# Designing a minibinder against an SRPBCC domain-containing protein

The target is an SRPBCC domain-containing protein from Sphingomonadaceae.

Target sequence: MTAIGEDSLTITRHFAHPPEKVFAAFASAEAIAQWLAPHNSISLTVEAFHFASEGAYRFCYAKPDEGDLHLEGRFLTIDRPRRLSFSWCWLPPDIHAGIKSLVEIDFAPVPQGTKLTLHHSRLAELNMPQRHAEGWLGALGRLEQLLATKS

Starting binder sequence: MRYRVEGRISPDGKEAILTDENGREYRYDANLIARGLEEAGLIRPDMSPEERRRVLERAVKLVARAAGYLPPEERNRAFWRLLRRLLRGPM

The predicted pose of the binder on its target:
């Protein structure tokens, strides 16, 4: 389920894996590099990754024949394996550069695995909620594929 | 380095105009831009002409700001790539 608000989005998705396994994919630079890009035409390099409260991260998204775009933020709440939050800010020359947004994720245990709820807020510019909703949906599909291969 | 690149829509509404720090102008078909915005749902049939123009102007201003981070020789050919980034970015 996807809800797109004026300056926010919410995605709810079920994974057939326990919360710790789903959470671990956000806590590993190696895993993030494999799934946190929305499709195979975009590559992601992890340039910095300190998975701790107030720890910084920085990602580089690259697409052939286009310039690289850099994303940075800080981990805010780490309540493993139930909750994770972090800031999310694109760097120039991204069209949405300089807008510091907030990602909040809940990993609820359910009988068949995990109910993931992702809320991305402070997306306060033209098309920012729709852009990120499409990106998250693609990336979470790749996360599902990654978890299926790691049995 | 960032340079000031200004973006506007021509008075007749037919062109998007980017003006660089030296006053050189780059012009683009506003109808093509508007079609992209319509396909993305940012311009809707129920919008007034004034609302449509404001969305179009906002998109062009965002692209112009992003272009200011590029070397001058890259700005003209980068316009449509930057617009695509507004409509569908890497995330």
């Amino acid at each position: 389920m996807t809800a797109i608000g004026e300056d926010s989005l919410t995605i709810t998705r079920h994974f057939a894996h326990p919360p710790e396994k789903v959470f671990a994919a956000f806590a590993s630079a190696e895993a993030i590099a494999q799934w946190l890009a929305p499709h195979n035409s975009i590559s992601l390099t992890v340039e910095a990754f300190h998975f701790a409260s107030e720890g910084a991260y920085r990602f580089c998204y690259a697409k052939p024949d286009e310039g690289d775009l850099h994303l940075e933020g800080r981990f805010l709440t780490i309540d493993r394996p139930r909750r994770l939050s972090f800031s999310w800010c694109w760097l120039p020359p991204d069209i949405h550069a300089g807008i510091k947004s907030l990602v909040e994720i809940d990993f609820a245990p359910v009988p068949q695995g995990t109910k993931l709820t992702l809320h991305h807020s402070r997306l306060a510019e033209l098309n920012m909620p729709q852009r990120h909703a499409e990106g998250w949906l693609g990336a979470l599909g790749r996360l599902e594929q990654l978890l299926a291969t790691k049995s | 380095m960032r340079y000031r690149v200004e973006g506007r829509i021509s008075p007749d509404g037919k062109e998007a105009i980017l003006t660089d720090e030296n006053g050189r102008e780059y012009r683009y078909d506003a109808n093509l831009i508007a079609r992209g915005l319509e396909e993305a749902g940012l311009i809707r049939p129920d919008m007034s002409p004034e609302e449509r123009r404001r969305v179009l102007e906002r998109a062009v201003k965002l692209v112009a700001r992003a272009a200011g981070y590029l070397p001058p020789e890259e700005r003209n050919r980068a316009f449509w790539r930057l617009l695509r980034r507004l409509l569908r970015g890497p995330m």

All structures and outcomes here are computed predictions, and none has been tested by experiment.

Trial 1. Problem: Binder V63, in helix 2, rests against target I95. What does V63I do? Solution: Predicted affinity increases, and the replacement is kept. I63 still meets target I95, and its extra carbon probably fills the space beside that hydrophobic side chain better.

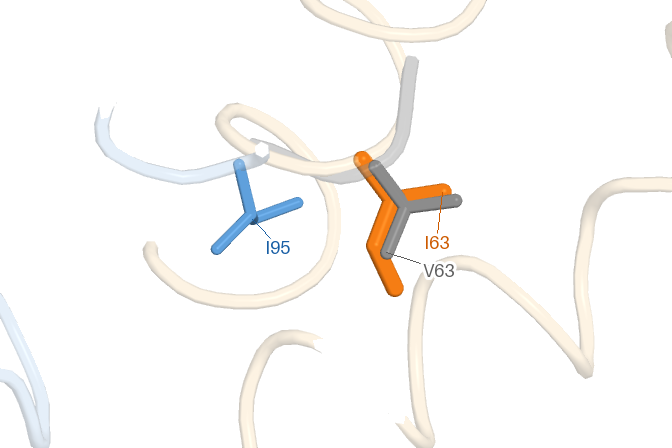
V63I beside target I95, with the old side chain in gray, the new one in orange and the target residue in blue. Here and below, any dashes link polar atoms that lie close in one sampled model; the discussion ignores those that don't recur across predictions.

Trial 2. Problem: Binder L62, also in helix 2, touches target I95, E125 and L126. How does L62Y fare? Solution: It is predicted to bind far worse, so leucine stays. No reliable pose emerges to show new contacts, but a rigid ring with a polar hydroxyl may fit poorly where compact, branched leucine sits.

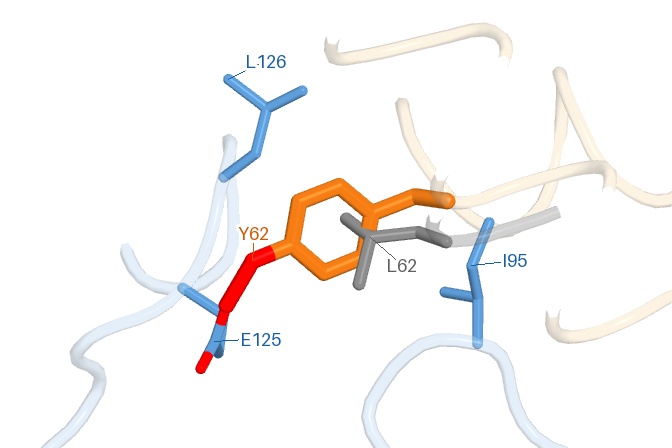
L62Y with target I95, E125 and L126.

Trial 3. Problem: In binder helix 2, R58 forms a salt bridge with target E125, and L62 touches target I95, E125 and L126. In helix 3, R85 pairs with target E66 and contacts G67 and L69, while binder loop residue G89 grazes target R131. What follows from R58H, L62M, R85Y and G89Y together? Solution: Predicted affinity decreases sharply, and all four are dropped. The binder cannot be placed with confidence. Removing two salt-bridging arginines may contribute, but no single replacement can be blamed.

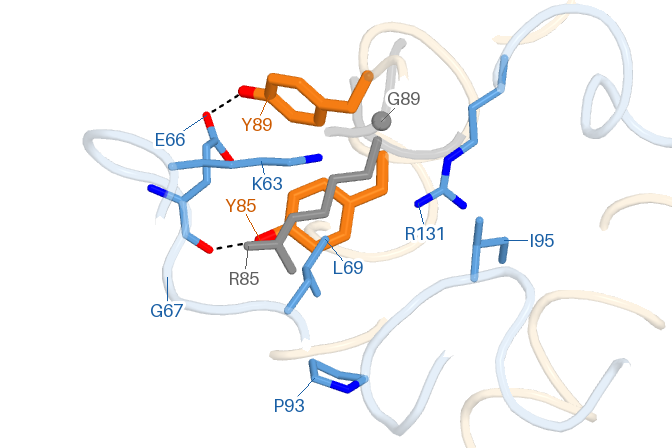
R85Y and G89Y near target E66, G67, L69 and R131.

Trial 4. Problem: Binder K61, in helix 2, has no stable target contact, whereas the terminal M91 lies among target residues including Y61, W88, W90 and W136. What do K61Q and M91F do? Solution: The pair is expected to enhance affinity and is carried forward. Q61 also lacks a stable contact. F91 retains those aromatic neighbors and now presses against target L36 and H132. A phenyl ring plausibly suits this aromatic pocket, though the trial does not separate the two replacements.

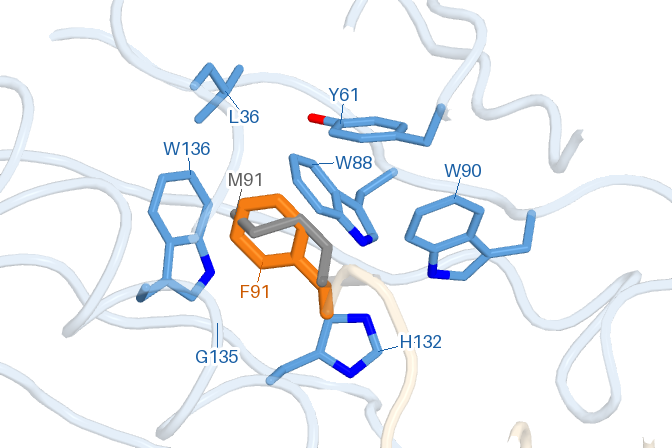
M91F among target L36, Y61, W88, W90, H132 and W136.

Trial 5. Problem: In the binder's loops, D46 has no lasting contact and L70 touches target P93. In helix 3, R85 forms a salt bridge with target E66 and contacts G67, L69 and R131, while binder R88 brushes target R131. How do D46E, L70F, R85H and R88H fare? Solution: The predicted effect is positive, and all four join the best design so far. E46 finds no steady partner, F70 stays against target P93, H85 hydrogen-bonds to target K63 and R131, and H88 grazes target E134. Binder P90 shifts from target Y61 and L69 to P38 and E134. Ring packing against proline or the rearranged hydrogen bonds may help, but the credit belongs to the set.

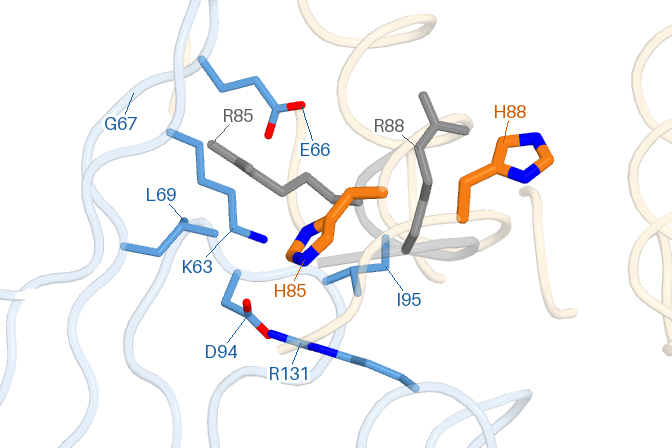
R85H and R88H near target K63, E66 and R131.

Trial 6. Problem: Binder loop residue L42 touches target L126 and N127, and A66 in helix 2 skims target P93, D94 and I95. In helix 3, L82 and L86 meet target I95, with L86 also reaching target L126 and N127. What comes of L42F, A66D, L82I and L86T? Solution: The design is far inferior by the score and is set aside. F42 adds target R131 and D66 hydrogen-bonds to the backbone of target D94, but I82 loses target I95 and T86 loses target L126 and N127. Thinner hydrophobic packing, or two acids side by side, could explain the drop.

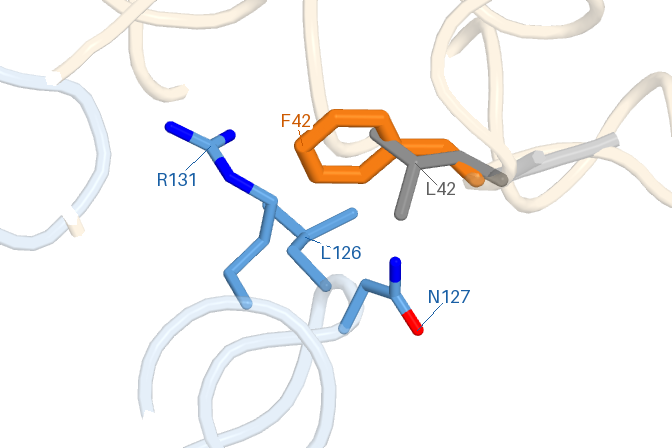
L42F with target L126, N127 and R131, the old binder overlaid on the new pose.

Trial 7. Problem: Binder F91 fills the pocket lined by target Y61, W88, W90 and W136. What does F91G do? Solution: Predicted affinity decreases greatly, so F91 remains. G91 only brushes target P38, I42 and K63. With no side chain, it presumably leaves the hydrophobic pocket unfilled.

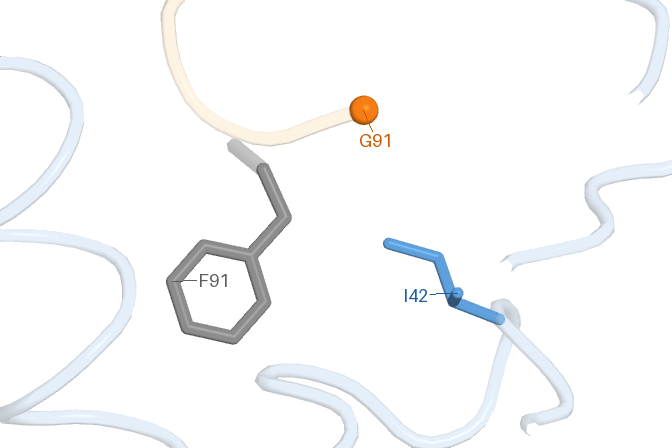
F91G near target I42, the old binder overlaid on the new pose.

Trial 8. Problem: Binder L62 now lies against target I95 and E125. How does L62F compare? Solution: It is expected to reduce affinity and is not kept. F62 meets target H96, A124 and L126 instead, and binder V55 loses target L126. The ring seems unable to take leucine's place without disturbing the neighboring packing.

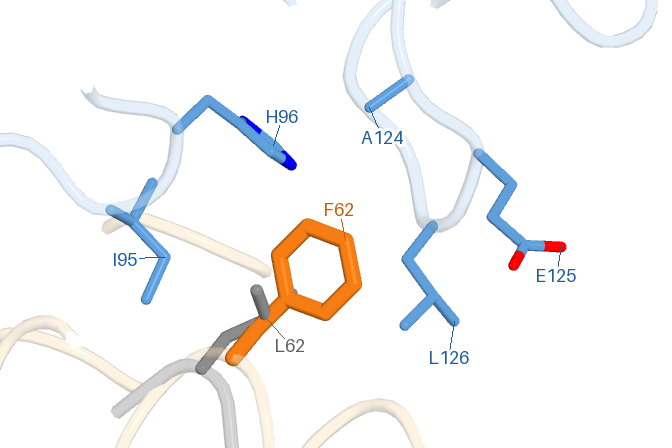
L62F with target I95, H96, A124, E125 and L126.

Trial 9. Problem: Binder L42 touches target L126 and N127, and F91 occupies the aromatic pocket. In binder helix 2, R65 hydrogen-bonds to the backbone of target A97, and Y69 covers target P92 and P93. What happens with L42I, R65L, Y69G and F91M? Solution: The predicted effect is strongly negative, and none is retained. The pose is too uncertain to read contacts from. Losing two rings and a hydrogen-bonding side chain is a plausible cause, with each share unknown.

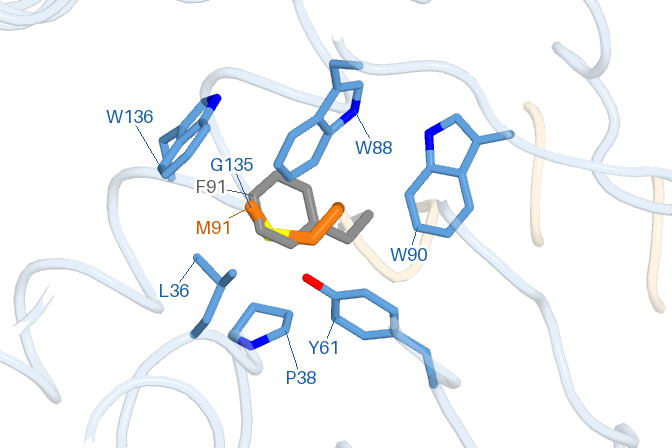
F91M near target Y61, W88, W90 and W136.

Trial 10. Problem: Binder R65 bonds to the backbone of target A97, while binder L86 nestles against target I95 and L126. What do R65H and L86Q do? Solution: The design is predicted to bind much worse and is discarded. H65 holds no stable contact. Q86 keeps target I95 and a backbone hydrogen bond to target N127, but both it and binder L42 lose target L126. Histidine may be too short, or glutamine too polar for this patch.

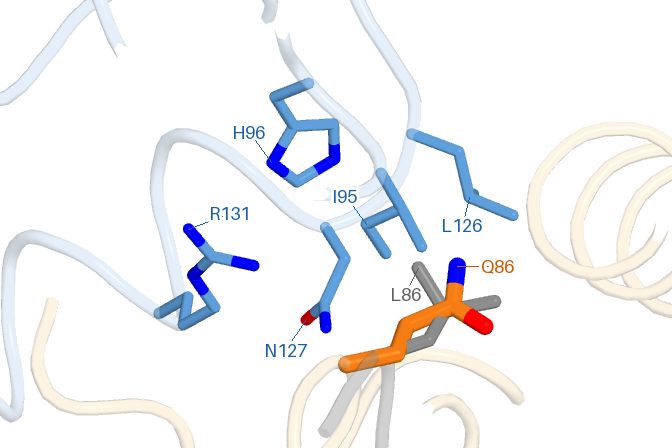
L86Q with target I95, L126 and N127.

Trial 11. Problem: Binder R81, in helix 3, leans on target E66 and G67. What is the effect of R81S? Solution: Predicted affinity is about unchanged, and the best design so far keeps R81. S81 only grazes target D65 and E66, which suggests that the arginine's contacts add little.

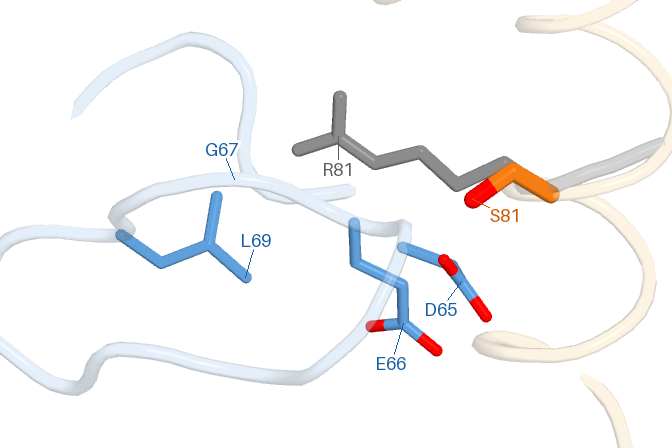
R81S near target D65, E66, G67 and L69.

Trial 12. Problem: Binder G89, in the terminal loop, lightly touches target R131 and E134. How does G89S fare? Solution: The predicted effect is roughly neutral, so glycine stays. S89 gains a hydrogen bond to target K63, which may merely replace bonds that both groups would make with water.

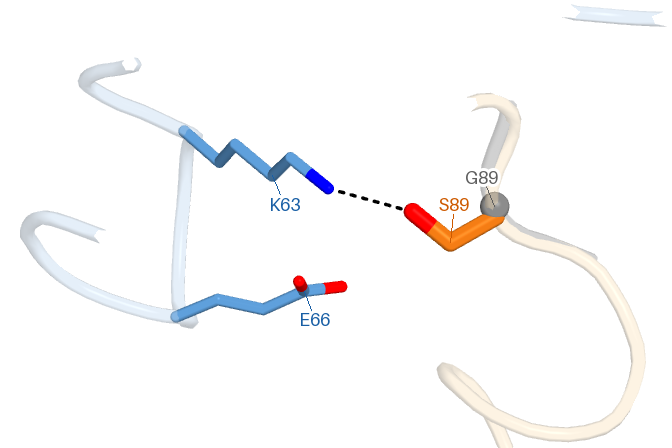
G89S beside target K63 and E66.

Trial 13. Problem: Binder L62 contacts target I95 and E125. What does L62M do on its own? Solution: Predicted affinity decreases, and leucine is retained. M62 keeps both neighbors and adds target L126, so the contacts do not explain the loss. Methionine's flexible, unbranched chain may cost more to hold in place.

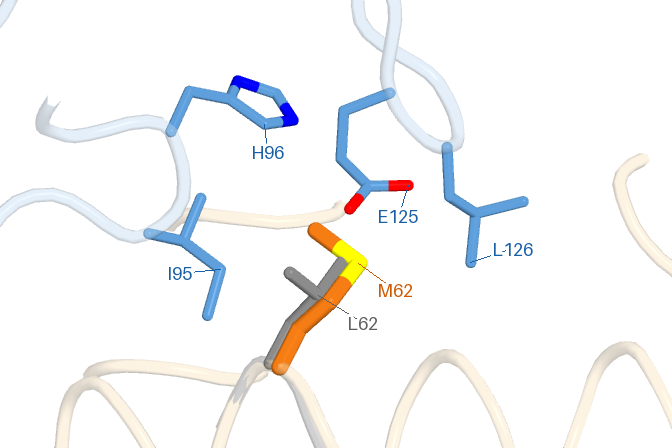
L62M with target I95, H96, E125 and L126.

Trial 14. Problem: Binder Y69 lies over target P92 and P93. What follows from Y69I? Solution: It is expected to reduce affinity greatly and is dropped. I69 touches the same prolines, so no lost partner accounts for this. Flat aromatic faces stack well on proline rings, which a branched aliphatic side chain probably cannot imitate.

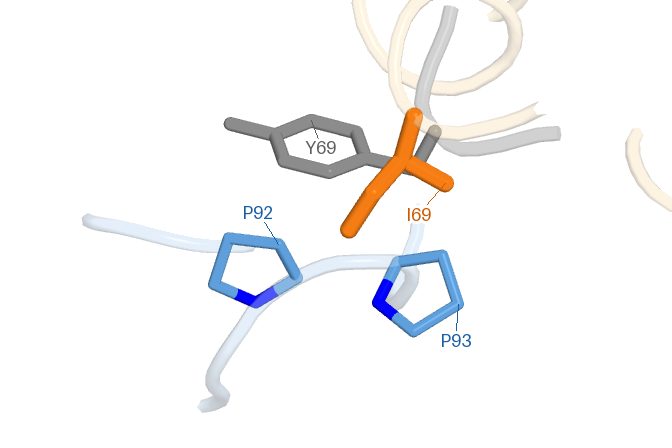
Y69I against target P92 and P93.

Trial 15. Problem: Binder R81 touches target E66 and G67, and binder F91 sits in the aromatic pocket. How do R81Y and F91Y compare? Solution: The pair is far inferior by the score, and neither is kept. Y81 rests on target E66 and hydrogen-bonds to its backbone. Y91 retains target P38, Y61 and W90 but loses W88, H132, G135 and W136. The pocket may resist burying a hydroxyl, though R81Y could also contribute.

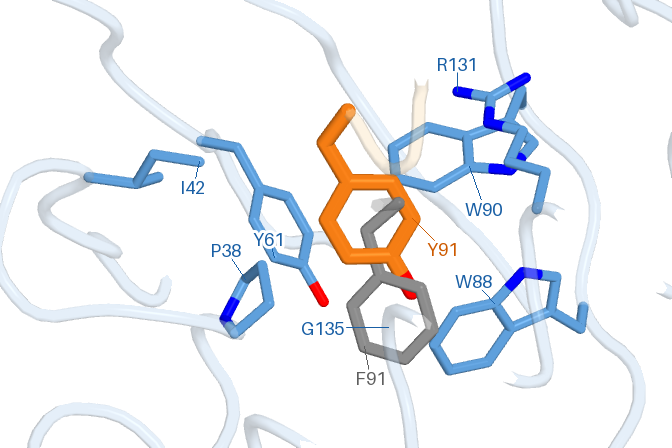
F91Y among target P38, Y61, W88, W90 and G135.

The best design overall comes from trial 5 and carries D46E, K61Q, V63I, L70F, R85H, R88H and M91F. It is predicted to bind far better than the starting design, with a confidently modelled interface.

Final binder sequence: MRYRVEGRISPDGKEAILTDENGREYRYDANLIARGLEEAGLIRPEMSPEERRRVLERAVQLIARAAGYFPPEERNRAFWRLLRHLLHGPF

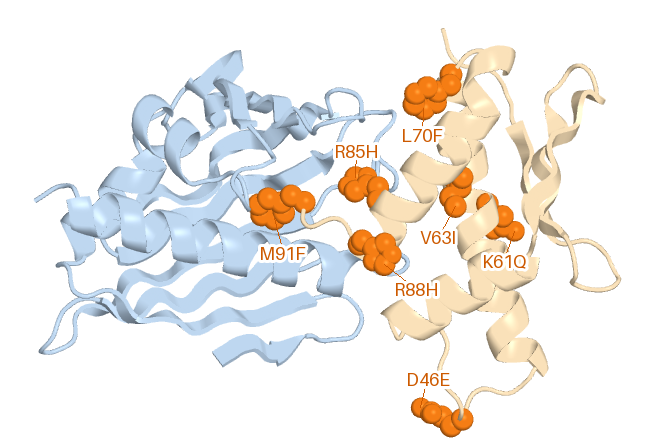
The whole final complex, with the target pale blue, the binder pale orange and side chains that differ from the start as orange spheres.

The predictions favor a binder that covers three hydrophobic areas. The target pocket of Y61, W88, W90 and W136 is best served by phenylalanine at binder position 91. Target P92 and P93 favor an aromatic face at position 69 and accept another at 70. The patch around target I95 and L126 favors branched aliphatic side chains: leucine at binder position 62, isoleucine at 63 and, on the weaker evidence of grouped replacements, leucine at 82 and 86.

Binder R58, R65 and H85 supply polar contacts whose individual value is untested, while positions 81 and 89 tolerate serine. The predictions argue against glycine at 91, isoleucine at 69, and aromatic rings or methionine at 62. Less certainly, they also disfavor tyrosine at 91, aspartate at 66 and polar side chains at 86.